Scientist: The target is a TIR domain-containing protein from Phytophthora, possibly just one domain of it.

Target sequence: MECTAATGAHVDERKASLPAINTAVHTLCYSPSAPLKVFLSYGHDRFQALAFHLKAALQQRGHVVWLDTERLSAGLDWEEGIAGGLAWVRDAQQDGRVLLVMTPHALRRPDGYCLNEIARAAALRLGIFPVLVAESAPPPSIAMLPFFDMRDCVPSVSEQQTHAADSPEWRNLMKNCLDTPEFLEKSTRLYTILELVS

Starting minibinder: SLKEEIERIDRIEDPEELFRELYRLFSEEGVEVTEEDLEALKELARKHKREGDPAKNNVYANIYMKALNVRDEQRKR

Folding the sequences together gives this model.
């Protein structure tokens, strides 16, 4: 939201309209104190649209997001990309976050897409914020961290089992789910958690 | 309200111990999380950010996430 009216030369004391002025001042500006730098880690799976939605929403809220797509790029060295992204988060100190989308593809052993970056992030003692999207178990290094549960606002286990991950039916179901009030309310709580530390 | 307990636990200097004690508090059977408790957690997160303490700032962000989960489960029952 842009706060142009509240930032005029001074707050006007035109008290002839008293109650409305007080209300408007309280609702005009939402601004994080500093932009967050978010490393967004996901399983490169059927929940890609969710990961891209989170990235876009965080960007619209003024943050900078590193989306881990190195394994999708033409065979690039993913270790170099991961190391650079995590150093970027570390250098941001209290403004840096690692956001982990928990799914089986992200976390299954031994080949889950996110296992190496989780291990590196934990070793660097970065702020890691797990988001449970599909039933999966975190590795021991982050097993004690609370997770943000989004399973109730994404397609159900039954729906996941009914539709192939690459089907048009699944893509539509996922896209429609991202527009529901339930998803939008819950994802906004997630952004608030990430931001409350700024 | 857990506000007094939260403020007492905030005196712990070690972030790992701070996390464990806050986690225990919000894991107790029958715990009820109020809006006042949630506001207290947010203010403590902001305090530790202002003080340049990213470890404690992250603790409160993780615990705030847990507290919201507890409140949401309360509301489903």
């Amino acid at each position: 939201m842009e706060c142009t009216a509240a930032t005029g030369a001074h707050v006007d004391e035109r008290k002839a309209s008293l109650p409305a002025i007080n209300t408007a001042v309280h609702t005009l500006c939402y601004s994080p104190s500093a932009p967050l730098k978010v490393f967004l880690s996901y399983g490169h799976d059927r929940f890609q649209a969710l990961a891209f939605h989170l990235k876009a929403a965080l960007q619209q809220r003024g943050h900078v997001v590193w989306l881990d797509t190195e394994r999708l790029s033409a065979g690039l060295d993913w270790e170099e990309g991961i190391a650079g992204g995590l150093a970027w988060v570390r250098d941001a100190q209290q403004d840096g976050r690692v956001l982990l989308v928990m799914t089986p593809h992200a976390l299954r052993r031994p080949d889950g897409y996110c296992l190496n970056e989780i291990a590196r992030a934990a070793a660097l003692r970065l702020g890691i914020f797990p988001v449970l999207v599909a039933e999966s178990a975190p590795p021991p290094s982050i097993a004690m961290l609370p997770f943000f549960d989004m399973r109730d606002c994404v397609p159900s286990v039954s729906e996941q089992q009914t539709h192939a991950a690459d089907s048009p039916e699944w893509r539509n179901l996922m896209k429609n789910c991202l527009d529901t009030p339930e998803f939008l309310e819950k994802s906004t709580r997630l952004y608030t958690i990430l931001e409350l530390v700024s | 309200s857990l506000k007094e307990e939260i403020e007492r636990i905030d005196r712990i200097e070690d972030p790992e111990e701070l996390f464990r004690e806050l986690y225990r508090l919000f894991s107790e059977e029958g715990v009820e999380v109020t809006e006042e408790d949630l506001e207290a957690l947010k203010e403590l997160a902001r305090k530790h950010k202002r003080e340049g303490d990213p470890a404690k700032n992250n603790v409160y962000a993780n615990i705030y996430m847990k507290a919201l989960n507890v409140r949401d489960e309360q509301r489903k029952r």

The structures and binding effects here are all computed predictions, not measurements.

Binder Ala45 rests against target Leu196. Could Ala45→Arg cost the binder some of its predicted grip?

Colleague: Yes, the modelled grip loosens sharply, and no reliable bound arrangement emerges. A long, charged side chain probably fits poorly against that leucine.

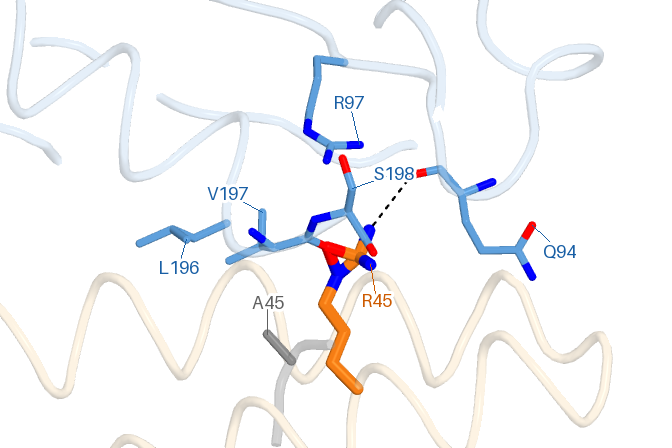
Ala45→Arg near target Leu196 and Val197, with the old side chain gray, the new one orange and target residues blue. Throughout, dashed lines are the polar contacts of just the one model drawn; some don't hold up in repeat predictions, and the text doesn't count them.

Scientist: Binder Phe19 touches target Pro146, and Ala61 touches target Phe129 and Val197. Good or bad for binding: Phe19→Val with Ala61→Ser?

Colleague: Very bad, by prediction, with no trustworthy placement of the binder. Valine shortens a nonpolar contact and serine brings a hydroxyl into greasy surroundings. Either could be responsible.

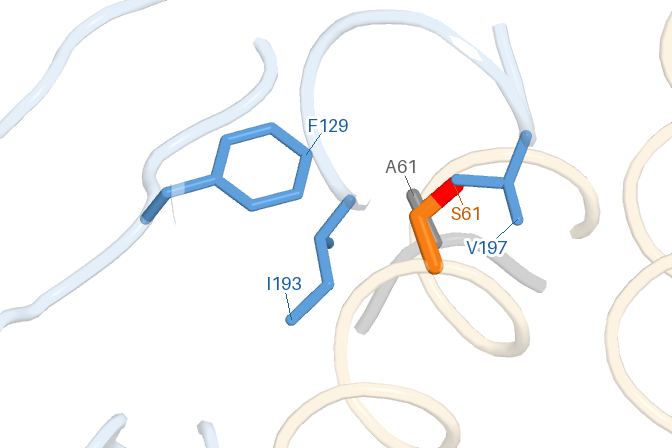
Ala61→Ser with target Phe129, Ile193 and Val197.

Scientist: Binder Arg71 lies near another positive charge, target Arg189. Is the Arg71→Lys variant predicted to be the better binder?

Colleague: No, predicted worse. Lysine keeps the charge and makes no lasting target contact. The contacts don't explain the decline.

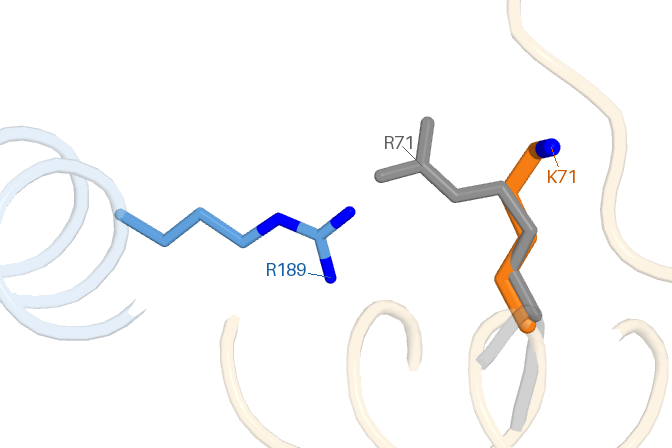
Arg71→Lys beside target Arg189.

Scientist: Binder Lys49 forms a salt bridge with target Asp95, hydrogen-bonds to Val197's backbone, and touches Gln94 and Ser198. Could Lys49→Arg weaken the predicted grip?

Colleague: No, the modelled grip tightens, and this becomes the working design. Arginine keeps the salt bridge and now bonds to the backbones of target Ala34 and Ser198. Its branched tip can donate more hydrogen bonds, which likely suits these loops.

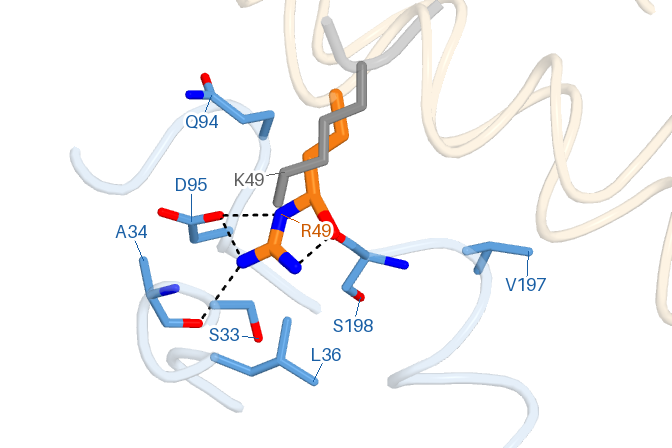
Lys49→Arg with target Ala34, Gln94, Asp95 and Ser198.

Scientist: Binder Met65, on the fourth helix, lies against target Phe129, Phe147 and Phe148. Good or bad: Met65→His?

Colleague: Predicted binding is much worse. Histidine touches target Pro146, Phe147, Phe148 and Ile193 but leaves Phe129, and binder Asn57 and Asn62 lose their hydrogen bonds to the target backbone. A rigid, polar ring probably sits badly in this hydrophobic patch.

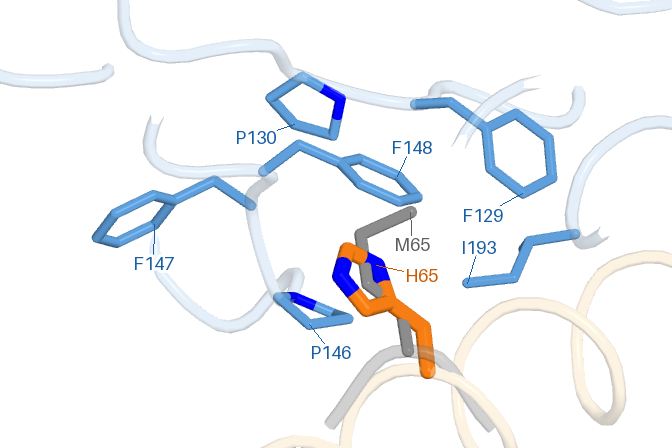
Met65→His among target Phe129, Pro146, Phe147, Phe148 and Ile193.

Scientist: Back to binder Ala61, against target Phe129 and Val197. Is Ala61→Phe predicted to bind better?

Colleague: No, predicted worse, although the ring keeps both contacts and adds target Arg97 and Leu194. I suspect crowding where the helix lies close to the target.

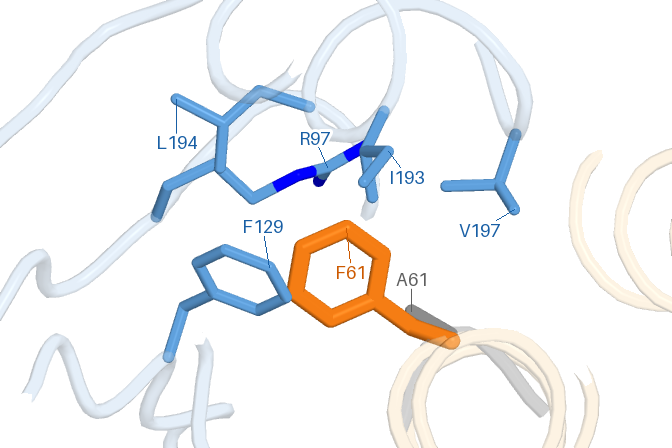
Ala61→Phe with target Arg97, Phe129, Leu194 and Val197.

Scientist: Binder Asn57 bonds to target Val197's backbone, and Met65 meets those three phenylalanines. Could Asn57→Ser with Met65→Ile loosen the predicted grip?

Colleague: No, it is predicted to tighten, and both swaps join the working design. Ser57 gives up the bond and only grazes target Leu196, while Ile65 contacts Phe129, Pro146, Phe148 and Ile193. Binder Arg46 also settles against target Leu196. Compact, nonpolar isoleucine plausibly suits the patch, but neither swap can take sole credit.

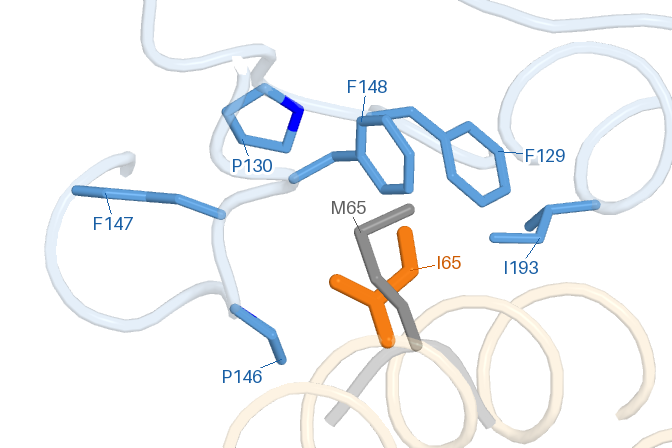
Met65→Ile with target Phe129, Pro146, Phe148 and Ile193.

Scientist: Binder Asn62 hydrogen-bonds to the backbone of target Ile128, on a strand. Good or bad: Asn62→His?

Colleague: Bad for predicted binding. Histidine keeps the bond and adds contacts with target Phe129, Leu145 and Pro146, so the bond alone isn't enough. Asparagine's smaller amide may simply fit better.

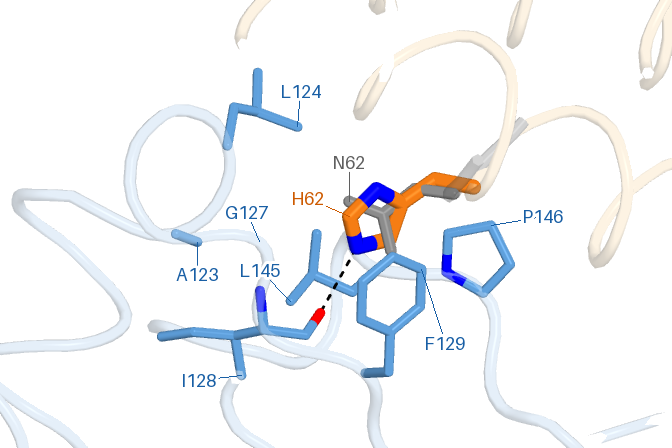
Asn62→His with target Ile128, Phe129, Leu145 and Pro146.

Scientist: Binder Arg46 touches target Leu196 and bonds to its backbone, while Ile65 occupies the hydrophobic patch. Is Arg46→Tyr with Ile65→Tyr predicted to be better?

Colleague: No, predicted far worse, and the binder finds no convincing position. Trouble with a ring at 65 would echo the histidine result, but losing Arg46 could matter too.

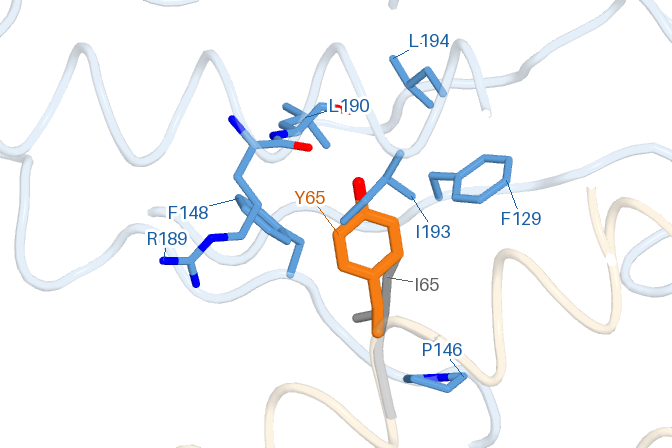
Ile65→Tyr, overlaid on the earlier design's pose, with target Phe129, Pro146, Phe148 and Ile193.

Scientist: Binder Ala45 touches target Leu196, and Asn62 bonds to target Ile128. Could Ala45→Phe with Asn62→Ala cost some predicted grip?

Colleague: Yes, a great deal in the model. Phe45 still meets Leu196, but binder Arg46 no longer leans on it. Ala62 cannot make the side-chain hydrogen bond and merely brushes target Pro146. Both changes may contribute.

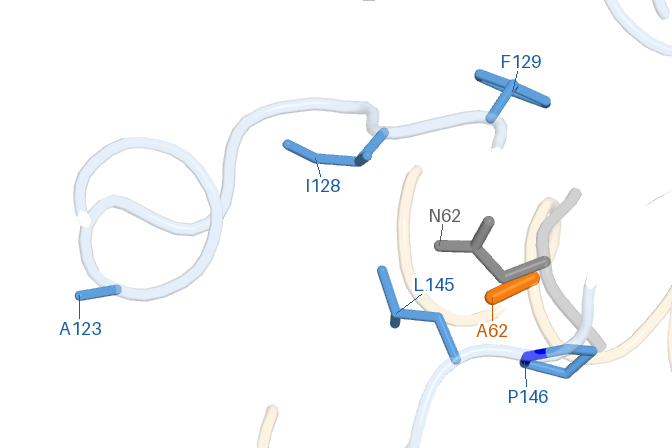
Asn62→Ala with target Ile128, Phe129 and Pro146.

Scientist: In the working design, binder Glu16 touches target Leu124, and Ala45 remains against target Leu196. Good or bad: Glu16→Asp with Ala45→Met?

Colleague: Bad, as predicted binding goes. Asp16 forms a salt bridge with target Arg125, and Met45 reaches Leu196 and Val197. Yet binder Arg46 again comes away from Leu196. Bulk at 45 may displace it, though the aspartate's share is unknown.

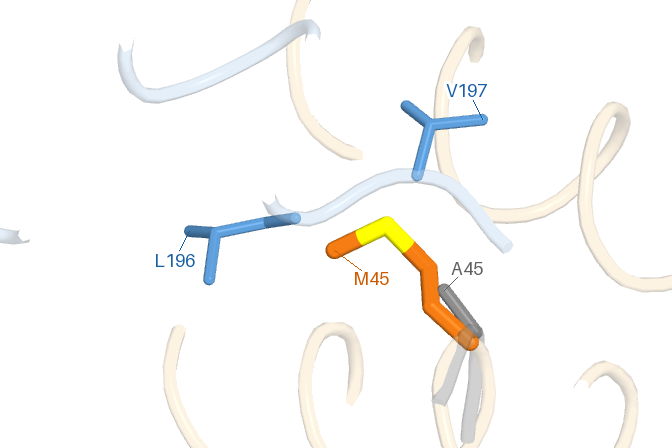
Ala45→Met with target Leu196 and Val197, the old binder overlaid on the new pose.

Scientist: Binder Tyr23 rests on target Pro146, and Asn69 bonds to target Phe147's backbone. Is Tyr23→Glu with Asn69→Asp predicted to bind better?

Colleague: No, predicted far worse. Glu23 has no stable target contact, and Asp69 pairs with target Arg189 instead. The binder shifts, breaking Arg49's salt bridge to target Asp95. The new charge pair apparently cannot make up for these losses.

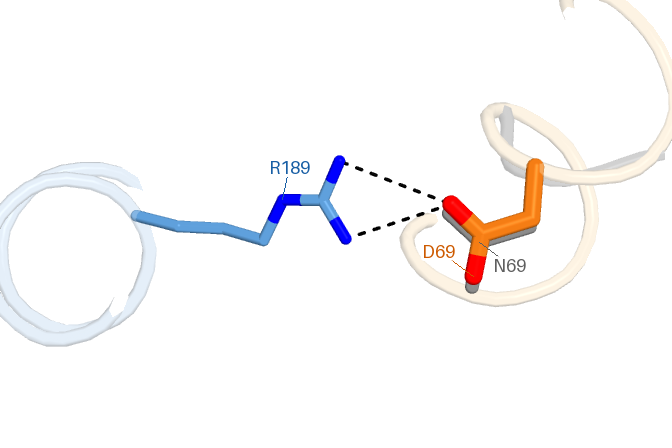
Asn69→Asp with target Arg189, the old binder overlaid on the new pose.

Scientist: Take binder Ala45 on target Leu196 and Asn62 on target Ile128 again. Could Ala45→Trp with Asn62→Met weaken the predicted grip?

Colleague: Yes, the computed grip loosens greatly. Trp45 touches target Ile193 and Leu196, and Met62 spreads across Leu124, Gly127, Ile128, Leu145 and Pro146. But the Ile128 hydrogen bond goes, as does binder Arg46's packing against Leu196. Extra surface seems a poor substitute for fit.

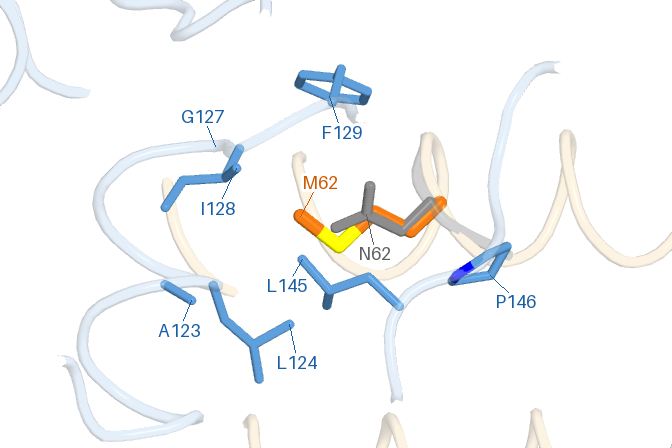
Asn62→Met with target Leu124, Gly127, Ile128, Leu145 and Pro146.

Scientist: Neither binder Asp53, in a loop, nor Lys76, near the chain's end, consistently touches the target. Good or bad: Asp53→Asn with Lys76→Arg?

Colleague: Good for predicted binding, so the working design takes both. Neither new residue holds a target contact, while binder Tyr23 leaves target Pro146 and Ile65 leaves target Phe129. The pair removes a negative charge, but the contacts offer no explanation for the gain.

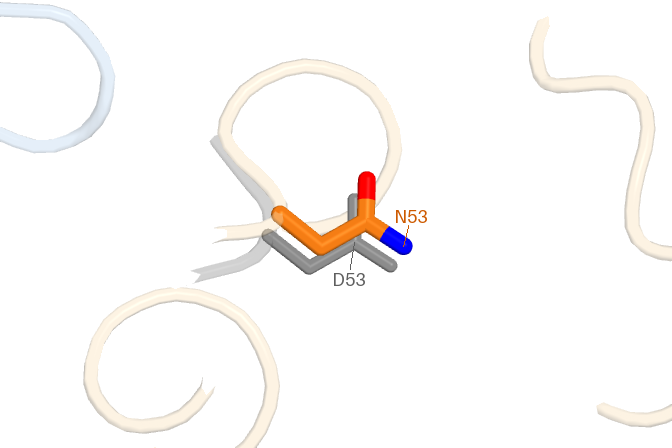
Asp53→Asn, with no target residue close enough to draw.

Scientist: Binder Asn62 still bonds to target Ile128. Is Asn62→His predicted to be better in this updated design?

Colleague: No, predicted far worse. Histidine again keeps the bond and touches target Phe129, Leu145 and Pro146, while binder Lys42 loses its hold on target Val197. The larger ring may disturb how the binder sits.

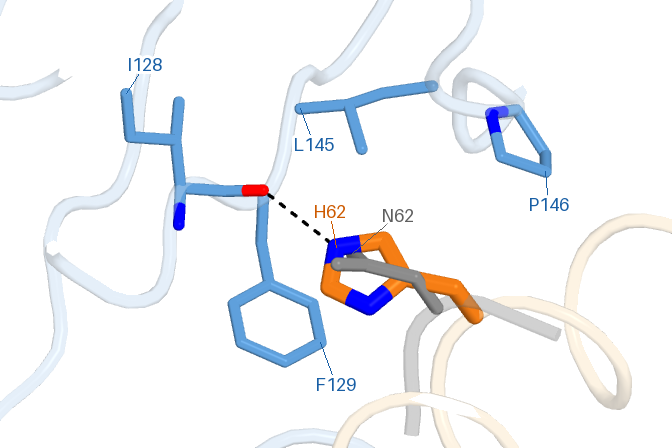
Asn62→His with target Ile128, Phe129, Leu145 and Pro146.

Scientist: Binder Arg20 has no regular target partner. Could Arg20→Glu, together with Asn62→His at the Ile128 bond, cost some predicted grip?

Colleague: Yes, the modelled grip loosens sharply. His62 keeps its bond, and binder Glu20 and Glu16 form salt bridges with target Arg120. However, Glu16 loses target Arg125, and binder Phe19 and Tyr23 leave target Met144. Histidine alone already does badly, so Glu20's own effect is unclear.

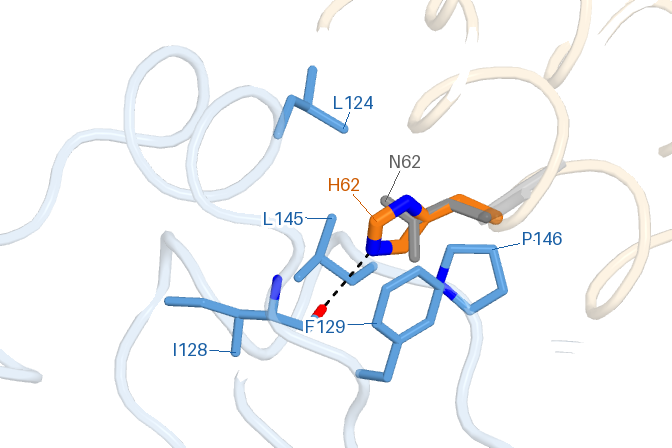
Asn62→His with target Leu124, Ile128, Phe129, Leu145 and Pro146.

Scientist: Which design comes out best overall?

Colleague: The one carrying Lys49→Arg, Asp53→Asn, Asn57→Ser, Met65→Ile and Lys76→Arg. It is predicted to bind far better than the start, with a confidently modelled interface.

Final sequence: SLKEEIERIDRIEDPEELFRELYRLFSEEGVEVTEEDLEALKELARKHRREGNPAKSNVYANIYIKALNVRDEQRRR

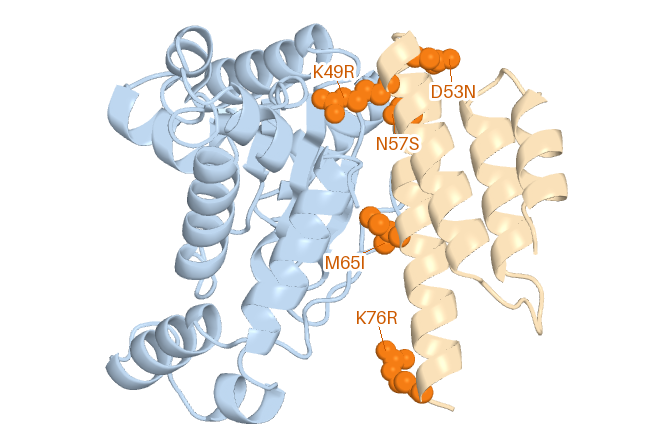
The whole final complex, with the target pale blue, the binder pale orange and side chains that differ from the start as orange spheres.

Scientist: What does this target want from a binder?

Colleague: The predictions favor a close-fitting fourth helix. It carries small Ala61 against target Phe129, and a nonpolar side chain without a ring, such as Ile65, against target Pro146, Phe148 and Ile193. Binder Asn62 and Asn69 supply neutral amides for the backbones of target Ile128 and Phe147.

On the third helix, they favor Arg49 reaching target Asp95 and nearby backbone, with small Ala45 and neighboring Arg46 against target Leu196. On the second, the best design keeps aromatic Phe19 and Tyr23 along target Met144 to Pro146, and Glu16 paired with target Arg125. Evidence for these three, and for binder positions 46 and 69, comes only from paired swaps.

The predictions argue against bulk at binder positions 45 and 61, polar rings at 65, and replacing Asn62. Added contacts or salt bridges often accompany weaker predicted binding here, so judge each swap by what it disturbs as well as what it touches.